Student: Which surface of the target, a colicin immunity protein, does this 76-residue minibinder cover?

The target sequence is: MKFDLQRRYESADDFFALEGSIVMKLSAGAAIEICERAAEQGLVVSRVEGGIWHFPGFEARLDCIWDGADPPVDSTAANQNNLAAADFIRAESNVHDVFVVTAPHMTGW

The starting binder is: NEEKERREEFFRLLNQAERLLVQIQRIGDPNDPEFKRLYKRATDVLNEMEEIVKQEPRDGAMKSRYLAQKEFLESQ

Predicted complex (target, then binder):
């Protein structure tokens, strides 16, 4: 499955259905929703990387990186972690307009 | 310090690779001479990124980003 590198994805549903972890470039709105729903999908957000969208591409920024919990974690810990990731994105969205979310399965499998 | 400099260099290479991959995807035709030239440049950039990953083996995030770009290039 090839992602369109010239596309900033806007849909959390697409992220879950297409397994967008690590590879999908996301709008702030989609990334926030993904983080808020990730635990229900069995995922823990281990990293968020943001940057500047320079159509047709993404410039990753060192000053927009959030590190979260690594699996295995239980669903309560994952949800708390993932909501913190969403808060990070909200705070960064005034300056950074594209995000990559790394969200492995919370059980590690 | 050395760790900070390696992280900064990795991000420069990551962004350079990203721009090359966008151009490669846009061309789309592996028989196009420009595609072939860009593919070679992207390979060289990814090889430099691999060397940094080897120097920071405990940094899973850098390794994951490198592998994602490498797999994308190889799928072209």
């Amino acid at each position: 499955m090839k992602f369109d590198l010239q596309r900033r994805y806007e849909s959390a549903d697409d992220f879950f259905a297409l397994e967008g972890s690590i590879v999908m470039k996301l709008s702030a709105g989609a990334a926030i929703e993904i983080c808020e729903r990730a635990a229900e999908q069995g995922l823990v957000v281990s990293r968020v990387e943001g940057g500047i969208w320079h159509f047709p591409g993404f410039e990753a920024r060192l000053d927009c990186i959030w590190d979260g919990a690594d699996p295995p974690v239980d669903s309560t810990a994952a949800n708390q972690n993932n909501l913190a990731a969403a808060d990070f994105i909200r705070a960064e969205s005034n300056v950074h307009d594209v995000f990559v979310v790394t969200a492995p399965h919370m059980t590690g499998w | 310090n050395e760790e900070k400099e390696r992280r900064e260099e990795f991000f420069r290479l990551l962004n350079q690779a990203e721009r090359l991959l966008v151009q490669i995807q846009r061309i789309g035709d592996p028989n196009d001479p420009e595609f072939k030239r860009l593919y070679k440049r992207a390979t060289d950039v990814l090889n430099e990124m691999e060397e940094i990953v080897k120097q920071e083996p405990r940094d899973g995030a850098m390794k994951s980003r490198y592998l994602a770009q490498k797999e994308f290039l190889e799928s072209q």

Tutor: Its first and third helices lie across several target strands and the neighbouring loops, including the stretch near the N-terminus. Every structure and binding effect here is computed by a prediction model, not measured.

Student: What happens with p.Glu18Asp and p.Arg65His in the binder?

Tutor: Predicted affinity decreases sharply. Binder Glu18, on helix 1, normally forms a salt bridge with target Lys25, and binder Arg65, on helix 3, forms another with target Glu49. Both replacements are shorter, and histidine is mostly uncharged, so either pairing could suffer. The model cannot place this mutant reliably.

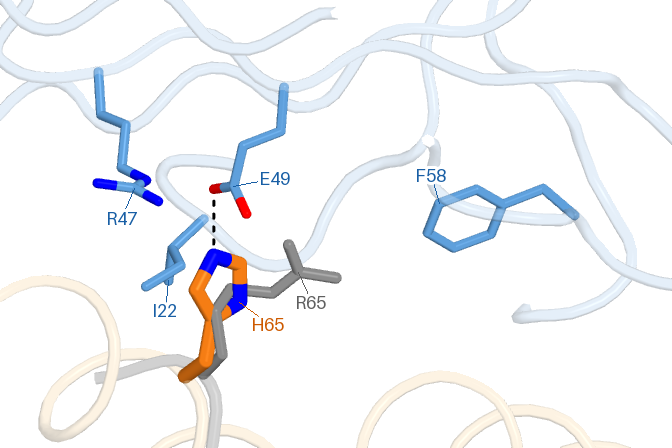
Binder p.Arg65His is shown near target Ile22, Arg47, Glu49 and Phe58, with the old side chain gray, the new one orange and target residues blue. Each close-up shows one of several predicted models, with close polar atoms joined by dashes; the text follows the consensus of the predictions, so the two can differ.

Student: And p.Glu8Arg, p.Glu18Leu and p.Val22Glu?

Tutor: By the model, this mutant is far less likely to bind than the start, and its position is uncertain. Originally, binder Glu8 rests on target Leu62, and binder Val22 against target Leu5, Gln6 and Pro56. A charge probably suits that largely nonpolar patch poorly, while leucine cannot form the salt bridge to target Lys25.

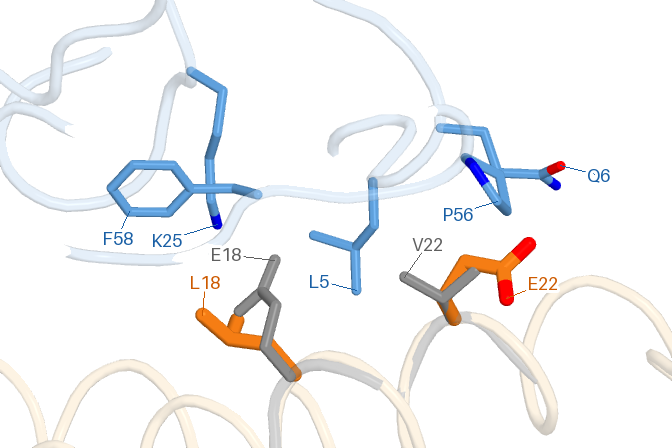
Binder p.Val22Glu and p.Glu18Leu are overlaid on the earlier pose beside target Leu5, Gln6, Lys25 and Pro56.

Student: What about p.Glu18Asn, p.Leu21Ala and p.Ser75Gln?

Tutor: Predicted affinity falls steeply, with no dependable complex. Binder position 18 loses the charge facing target Lys25, a plausible cause. However, binder Leu21, which grazes target Leu5, and binder Ser75, whose backbone hydrogen-bonds to target Lys2, are replaced too.

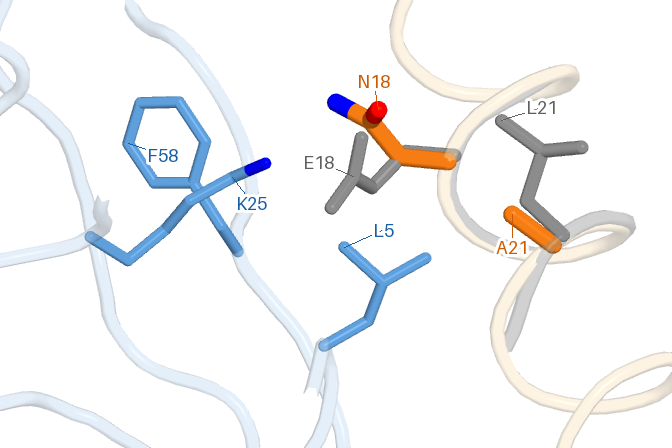
Binder p.Glu18Asn and p.Leu21Ala appear on the earlier pose with target Leu5, Lys25 and Phe58.

Student: How do p.Gly60Lys and p.Phe72Met fare?

Tutor: The model finds this mutant much more likely to bind, making it the best design so far. Binder Met72 lies against target Leu5 as the phenylalanine does, and binder position 60 has no lasting contact either way. Elsewhere, binder Ala68 now meets target Ile22, while binder Ser75 loses its hydrogen bond. Replacing glycine may steady helix 3, or flexible methionine may let it settle closer.

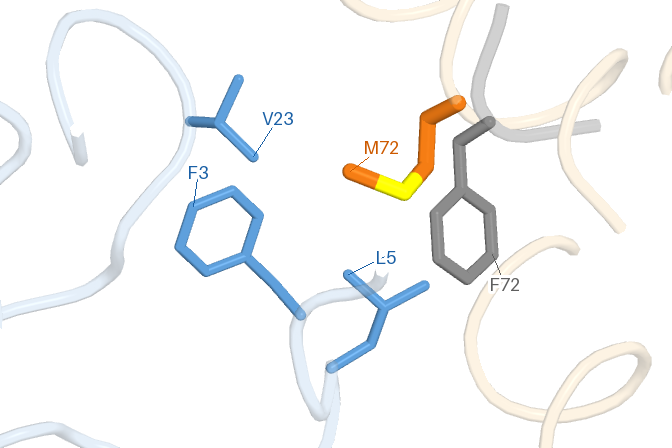
Binder p.Phe72Met is shown with target Phe3, Leu5 and Val23.

Student: Building on that, what do p.Leu21Val, p.Arg26Asp and p.Arg65Val do?

Tutor: They greatly decrease predicted affinity and leave the placement unresolved. In the best design so far, binder Arg26 touches target Gln6, and binder Arg65 both pairs with target Glu49 and hydrogen-bonds to the backbone of target Ile22. A valine side chain can form neither bond, which may account for much of the loss.

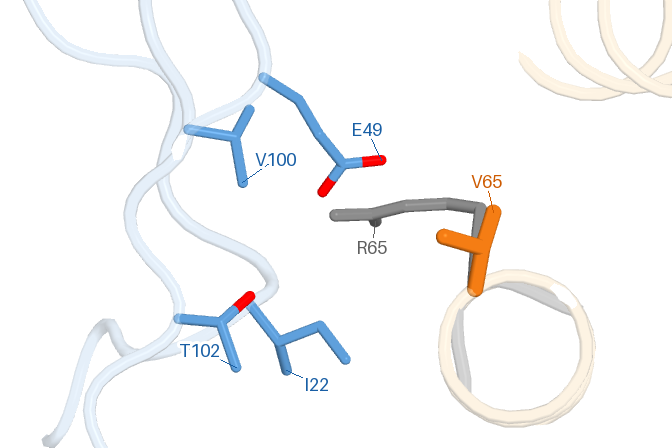
Binder p.Arg65Val is superimposed on the earlier pose near target Ile22, Glu49, Val100 and Thr102.

Student: And p.Phe11Tyr with p.Met72Phe?

Tutor: This mutant is less likely to bind, by the model. Binder Phe11, on helix 1, sits against target Ala60, Arg61, Leu62 and Ile65. Tyrosine keeps the last two, touches target Glu49 and hydrogen-bonds to target Arg47. Binder Phe72 still meets target Leu5. New salt bridges appear elsewhere, but binder Arg65 loses its bond to the target backbone. These mixed changes do not clearly explain the decline.

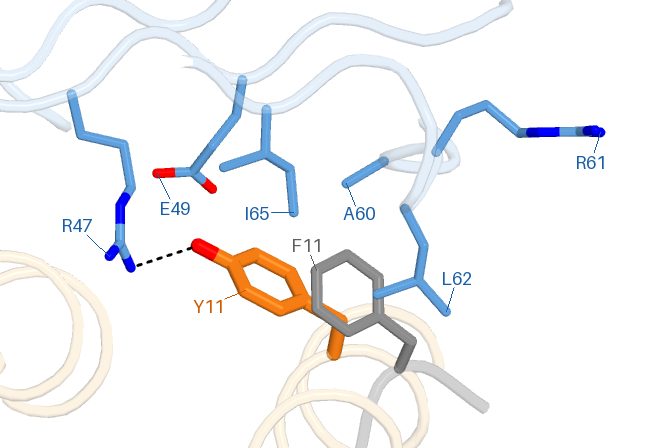
Binder p.Phe11Tyr is shown among target Arg47, Glu49, Ala60, Arg61, Leu62 and Ile65.

Student: What comes of p.Arg7Leu and p.Asn15Gly?

Tutor: A large decrease in predicted affinity, and no trustworthy arrangement. Beforehand, binder Arg7 leans on target Leu62, while binder Asn15 fits against target Glu59 and Ala60, hydrogen-bonding to the latter's backbone. Glycine removes that side chain and may also loosen helix 1.

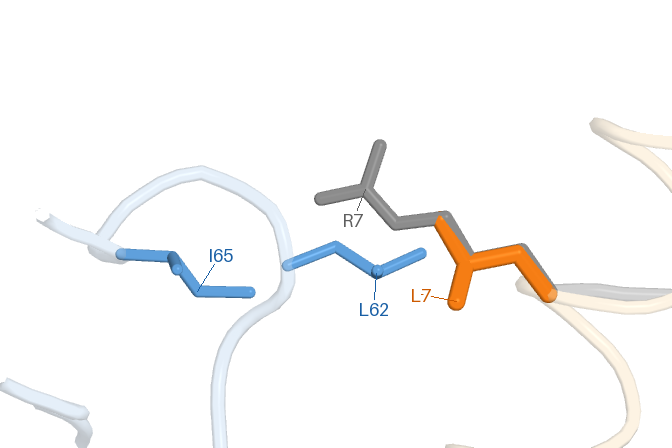
Binder p.Arg7Leu is drawn on the earlier pose beside target Leu62 and Ile65.

Student: How about p.Arg65Ala, p.Ala68Asn and p.Ser75Leu?

Tutor: Binding becomes far less likely by the model, which settles on no clear orientation. Alanine cannot replace binder Arg65's salt bridge, and binder Asn68 would bring a polar group against nonpolar target Ile22. Binder Ser75 only brushes target Lys2, so its replacement seems a weaker suspect.

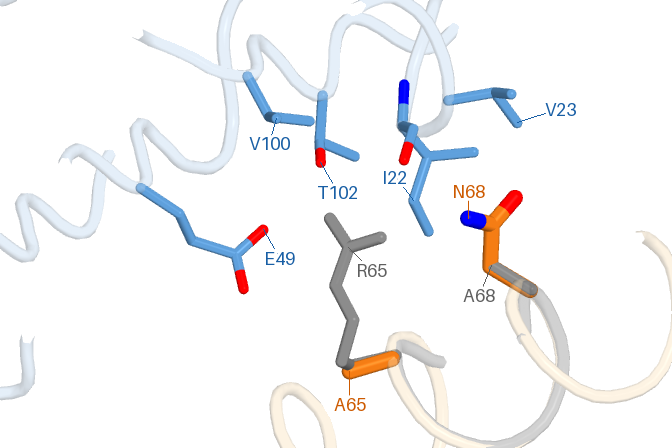
Binder p.Arg65Ala and p.Ala68Asn are overlaid on the earlier pose near target Ile22, Val23 and Glu49.

Student: And p.Arg26Ala, p.Arg65Ala and p.Met72Phe?

Tutor: Predicted affinity drops heavily, and the mutant's contacts cannot be trusted. The alanines remove the long binder side chains that reach target Gln6 and Glu49. Losing binder Arg65 is a recurring suspect, although here too it comes with other mutations.

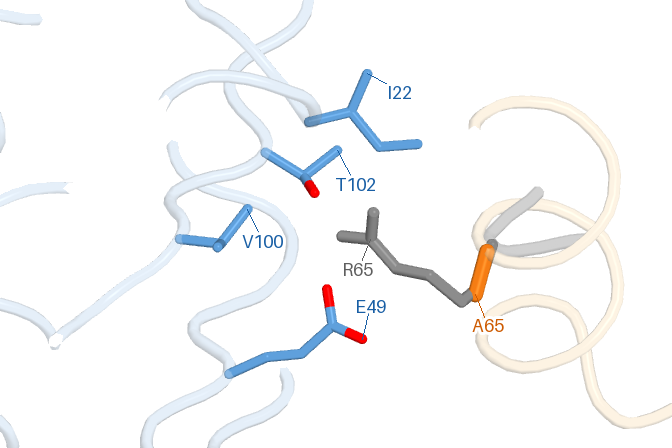
Binder p.Arg65Ala appears on the earlier pose with target Ile22, Glu49, Val100 and Thr102.

Student: What do p.Phe11Tyr, p.Ser64Ala and p.Gln69Met give?

Tutor: Predicted affinity increases, and this becomes the best design so far. Binder Tyr11 keeps the ring contacts with target Leu62 and Ile65 and adds a hydrogen bond to target Glu49. Binder position 64 goes from skimming target Ile22 to resting on target Trp109, while position 69 still has no stable partner. Binder Arg7 and Asp59 gain salt bridges to target Asp67 and Arg47, respectively, and binder Lys60 reaches target Asp70. Some contacts go, including binder Met72's with target Leu5. Both bridges also appear in the earlier, unfavourable tyrosine mutant, so they alone do not explain the gain.

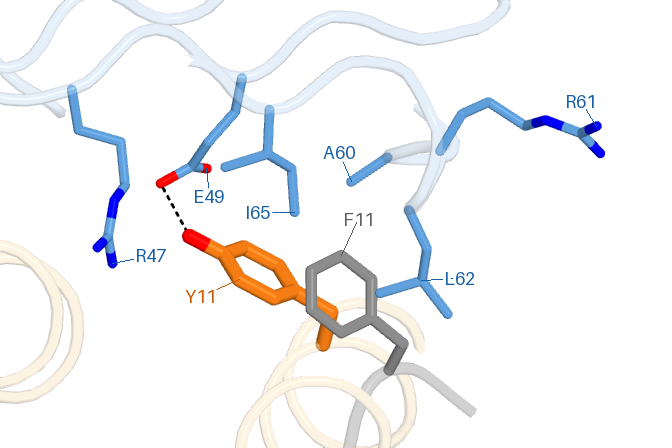
Binder p.Phe11Tyr is drawn with target Arg47, Glu49, Leu62 and Ile65.

Student: From there, what about p.Glu8Lys and p.Glu18Asp?

Tutor: The model rates this mutant more likely to bind, so both mutations carry forward. Binder Lys8 still lies on target Leu62, and binder Asp18 keeps the salt bridge to target Lys25, so the contacts offer no obvious reason. The shorter acid can evidently reach, which hints that histidine is the larger problem in the first mutant, though the surrounding sequence differs.

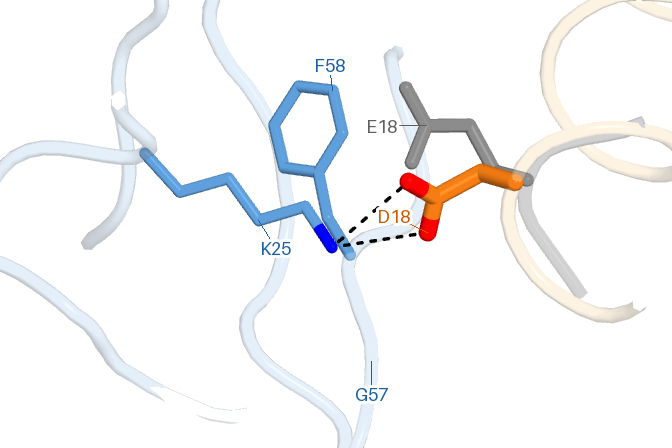
Binder p.Glu18Asp is shown beside target Lys25, Gly57 and Phe58.

Student: And p.Asp59His, p.Arg65Tyr and p.Ser75Thr?

Tutor: Predicted affinity decreases greatly, and no convincing complex emerges. Binder Asp59, in the loop before helix 3, and binder Arg65 lose the charges that pair with target Arg47 and Glu49. That probably matters more than replacing binder Ser75, which by now has no persistent contact.

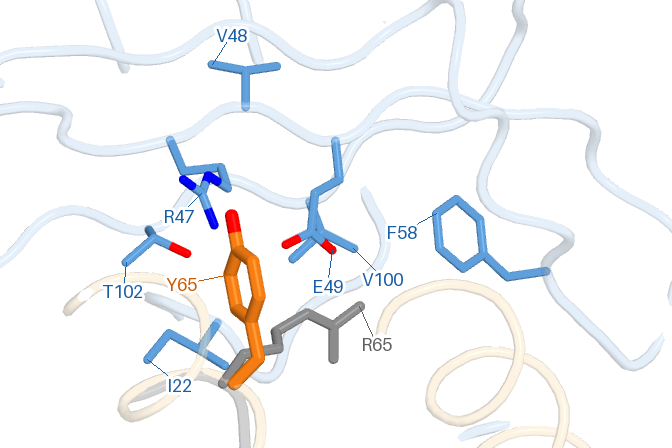
Binder p.Arg65Tyr is superimposed on the earlier pose near target Ile22, Arg47, Glu49 and Phe58.

Student: What happens with p.Tyr11Phe, p.Asn15Pro and p.Ala68Leu?

Tutor: This mutant is much less likely to bind, according to the model. Binder Phe11 lacks the hydroxyl that bonds to target Glu49. Binder Pro15 still touches target Ala60 but loses the hydrogen bond to its backbone, and proline may distort helix 1. Binder Leu68 reaches target Val23 as well as Ile22, but any benefit is outweighed.

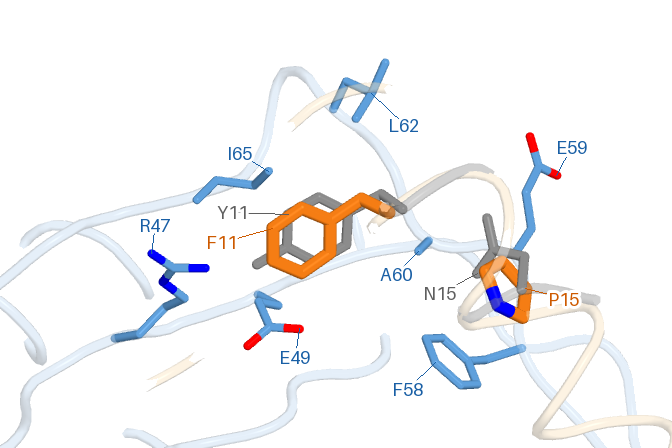
Binder p.Tyr11Phe and p.Asn15Pro are shown with target Arg47, Glu49, Glu59, Ala60 and Ile65.

Student: How do p.Val22Tyr and p.Lys60Trp fare?

Tutor: Predicted affinity goes down. Binder Tyr22 retains target Gln6 and Pro56 but loses Leu5, and binder Trp60 retains target Trp109 but loses Asp70. Compact valine may fit its patch better, and lysine may better suit an acidic neighbour.

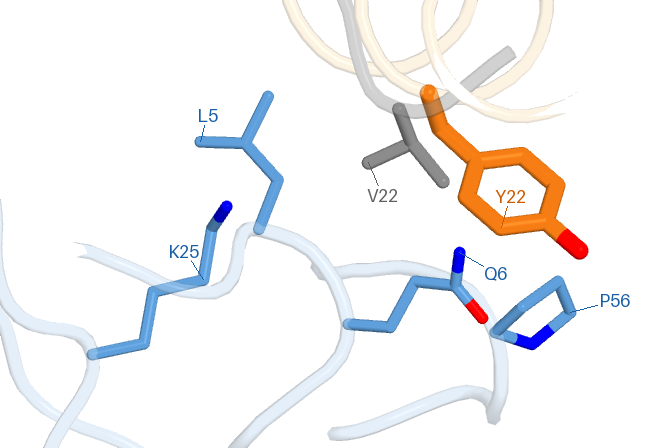
Binder p.Val22Tyr is shown among target Leu5, Gln6, Lys25 and Pro56.

Student: What about p.Tyr11Glu, p.Arg26Met and p.Arg65His?

Tutor: By the model, binding is less likely. Binder Glu11 still touches target Leu62 and Ile65, but puts a negative charge near target Glu49, probably causing repulsion. Binder His65 offers that same glutamate a hydrogen bond in place of a salt bridge. Binder Met26 preserves the contact with target Gln6, although binder Val22 loses it.

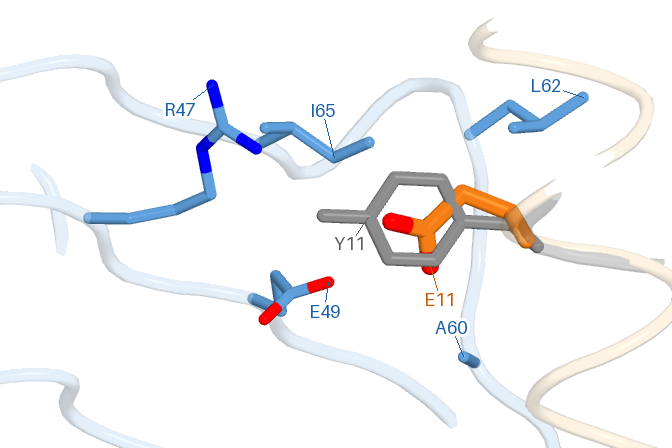
Binder p.Tyr11Glu is drawn beside target Arg47, Glu49, Leu62 and Ile65.

Student: And p.Arg7Leu with p.Asp18Asn?

Tutor: There is a large fall in predicted affinity. The salt bridges to target Asp67 and Lys25 both disappear: binder Leu7 only skims target Arg47 and Leu62, and binder Asn18 hardly reaches target Phe58. A new hydrogen bond from binder Tyr11 to target Arg47 does not compensate. Asparagine is about the size of aspartate, suggesting that charge matters there, though the two mutations' effects cannot be separated.

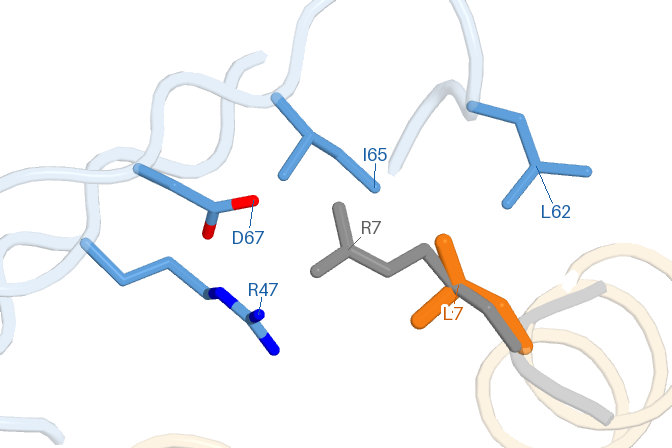
Binder p.Arg7Leu is shown with target Arg47, Leu62, Ile65 and Asp67.

Student: Which design is best overall?

Tutor: The one combining p.Glu8Lys, p.Phe11Tyr, p.Glu18Asp, p.Gly60Lys, p.Ser64Ala, p.Gln69Met and p.Phe72Met. Its interface is confidently modelled, and it is predicted to be far more likely to bind than the start.

Its sequence is: NEEKERRKEFYRLLNQADRLLVQIQRIGDPNDPEFKRLYKRATDVLNEMEEIVKQEPRDKAMKARYLAMKEMLESQ

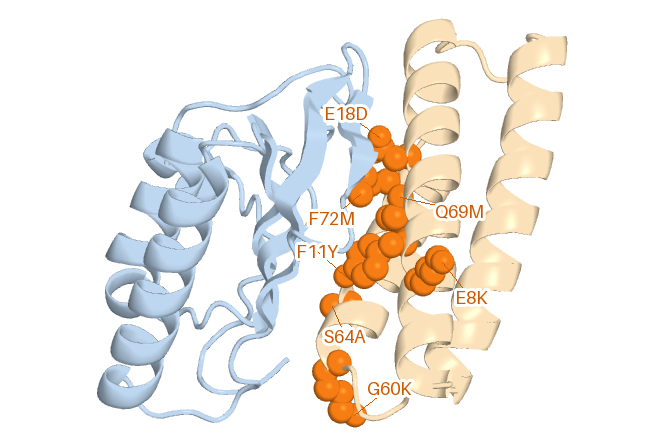
The whole final complex is shown with the target pale blue, the binder pale orange and side chains that differ from the start as orange spheres.

Student: So what does this target want from a binder?

Tutor: The predictions favour complementary charges: binder Arg65 against target Glu49, an acid at binder position 18 against target Lys25, binder Arg7 against target Asp67, and binder Asp59 against target Arg47.

On helix 1, they favour an aromatic ring at position 11 over target Leu62 and Ile65, with tyrosine able to add a hydrogen bond, and compact Val22 by target Leu5 and Pro56. The amides of binder Asn15 and the unvaried Gln25 hold the target backbone. On helix 3, the preferred combination has binder Lys60 and Ala64 by target Trp109, and binder Ala68 and Met72 on target Ile22 and Val23.

The predictions argue against neutralising the salt bridges, placing acids at binder positions 11 or 22, putting glycine or proline at 15, or adding bulky rings at 22 and 60. Because every mutant combines mutations, each preference for a single position remains an inference.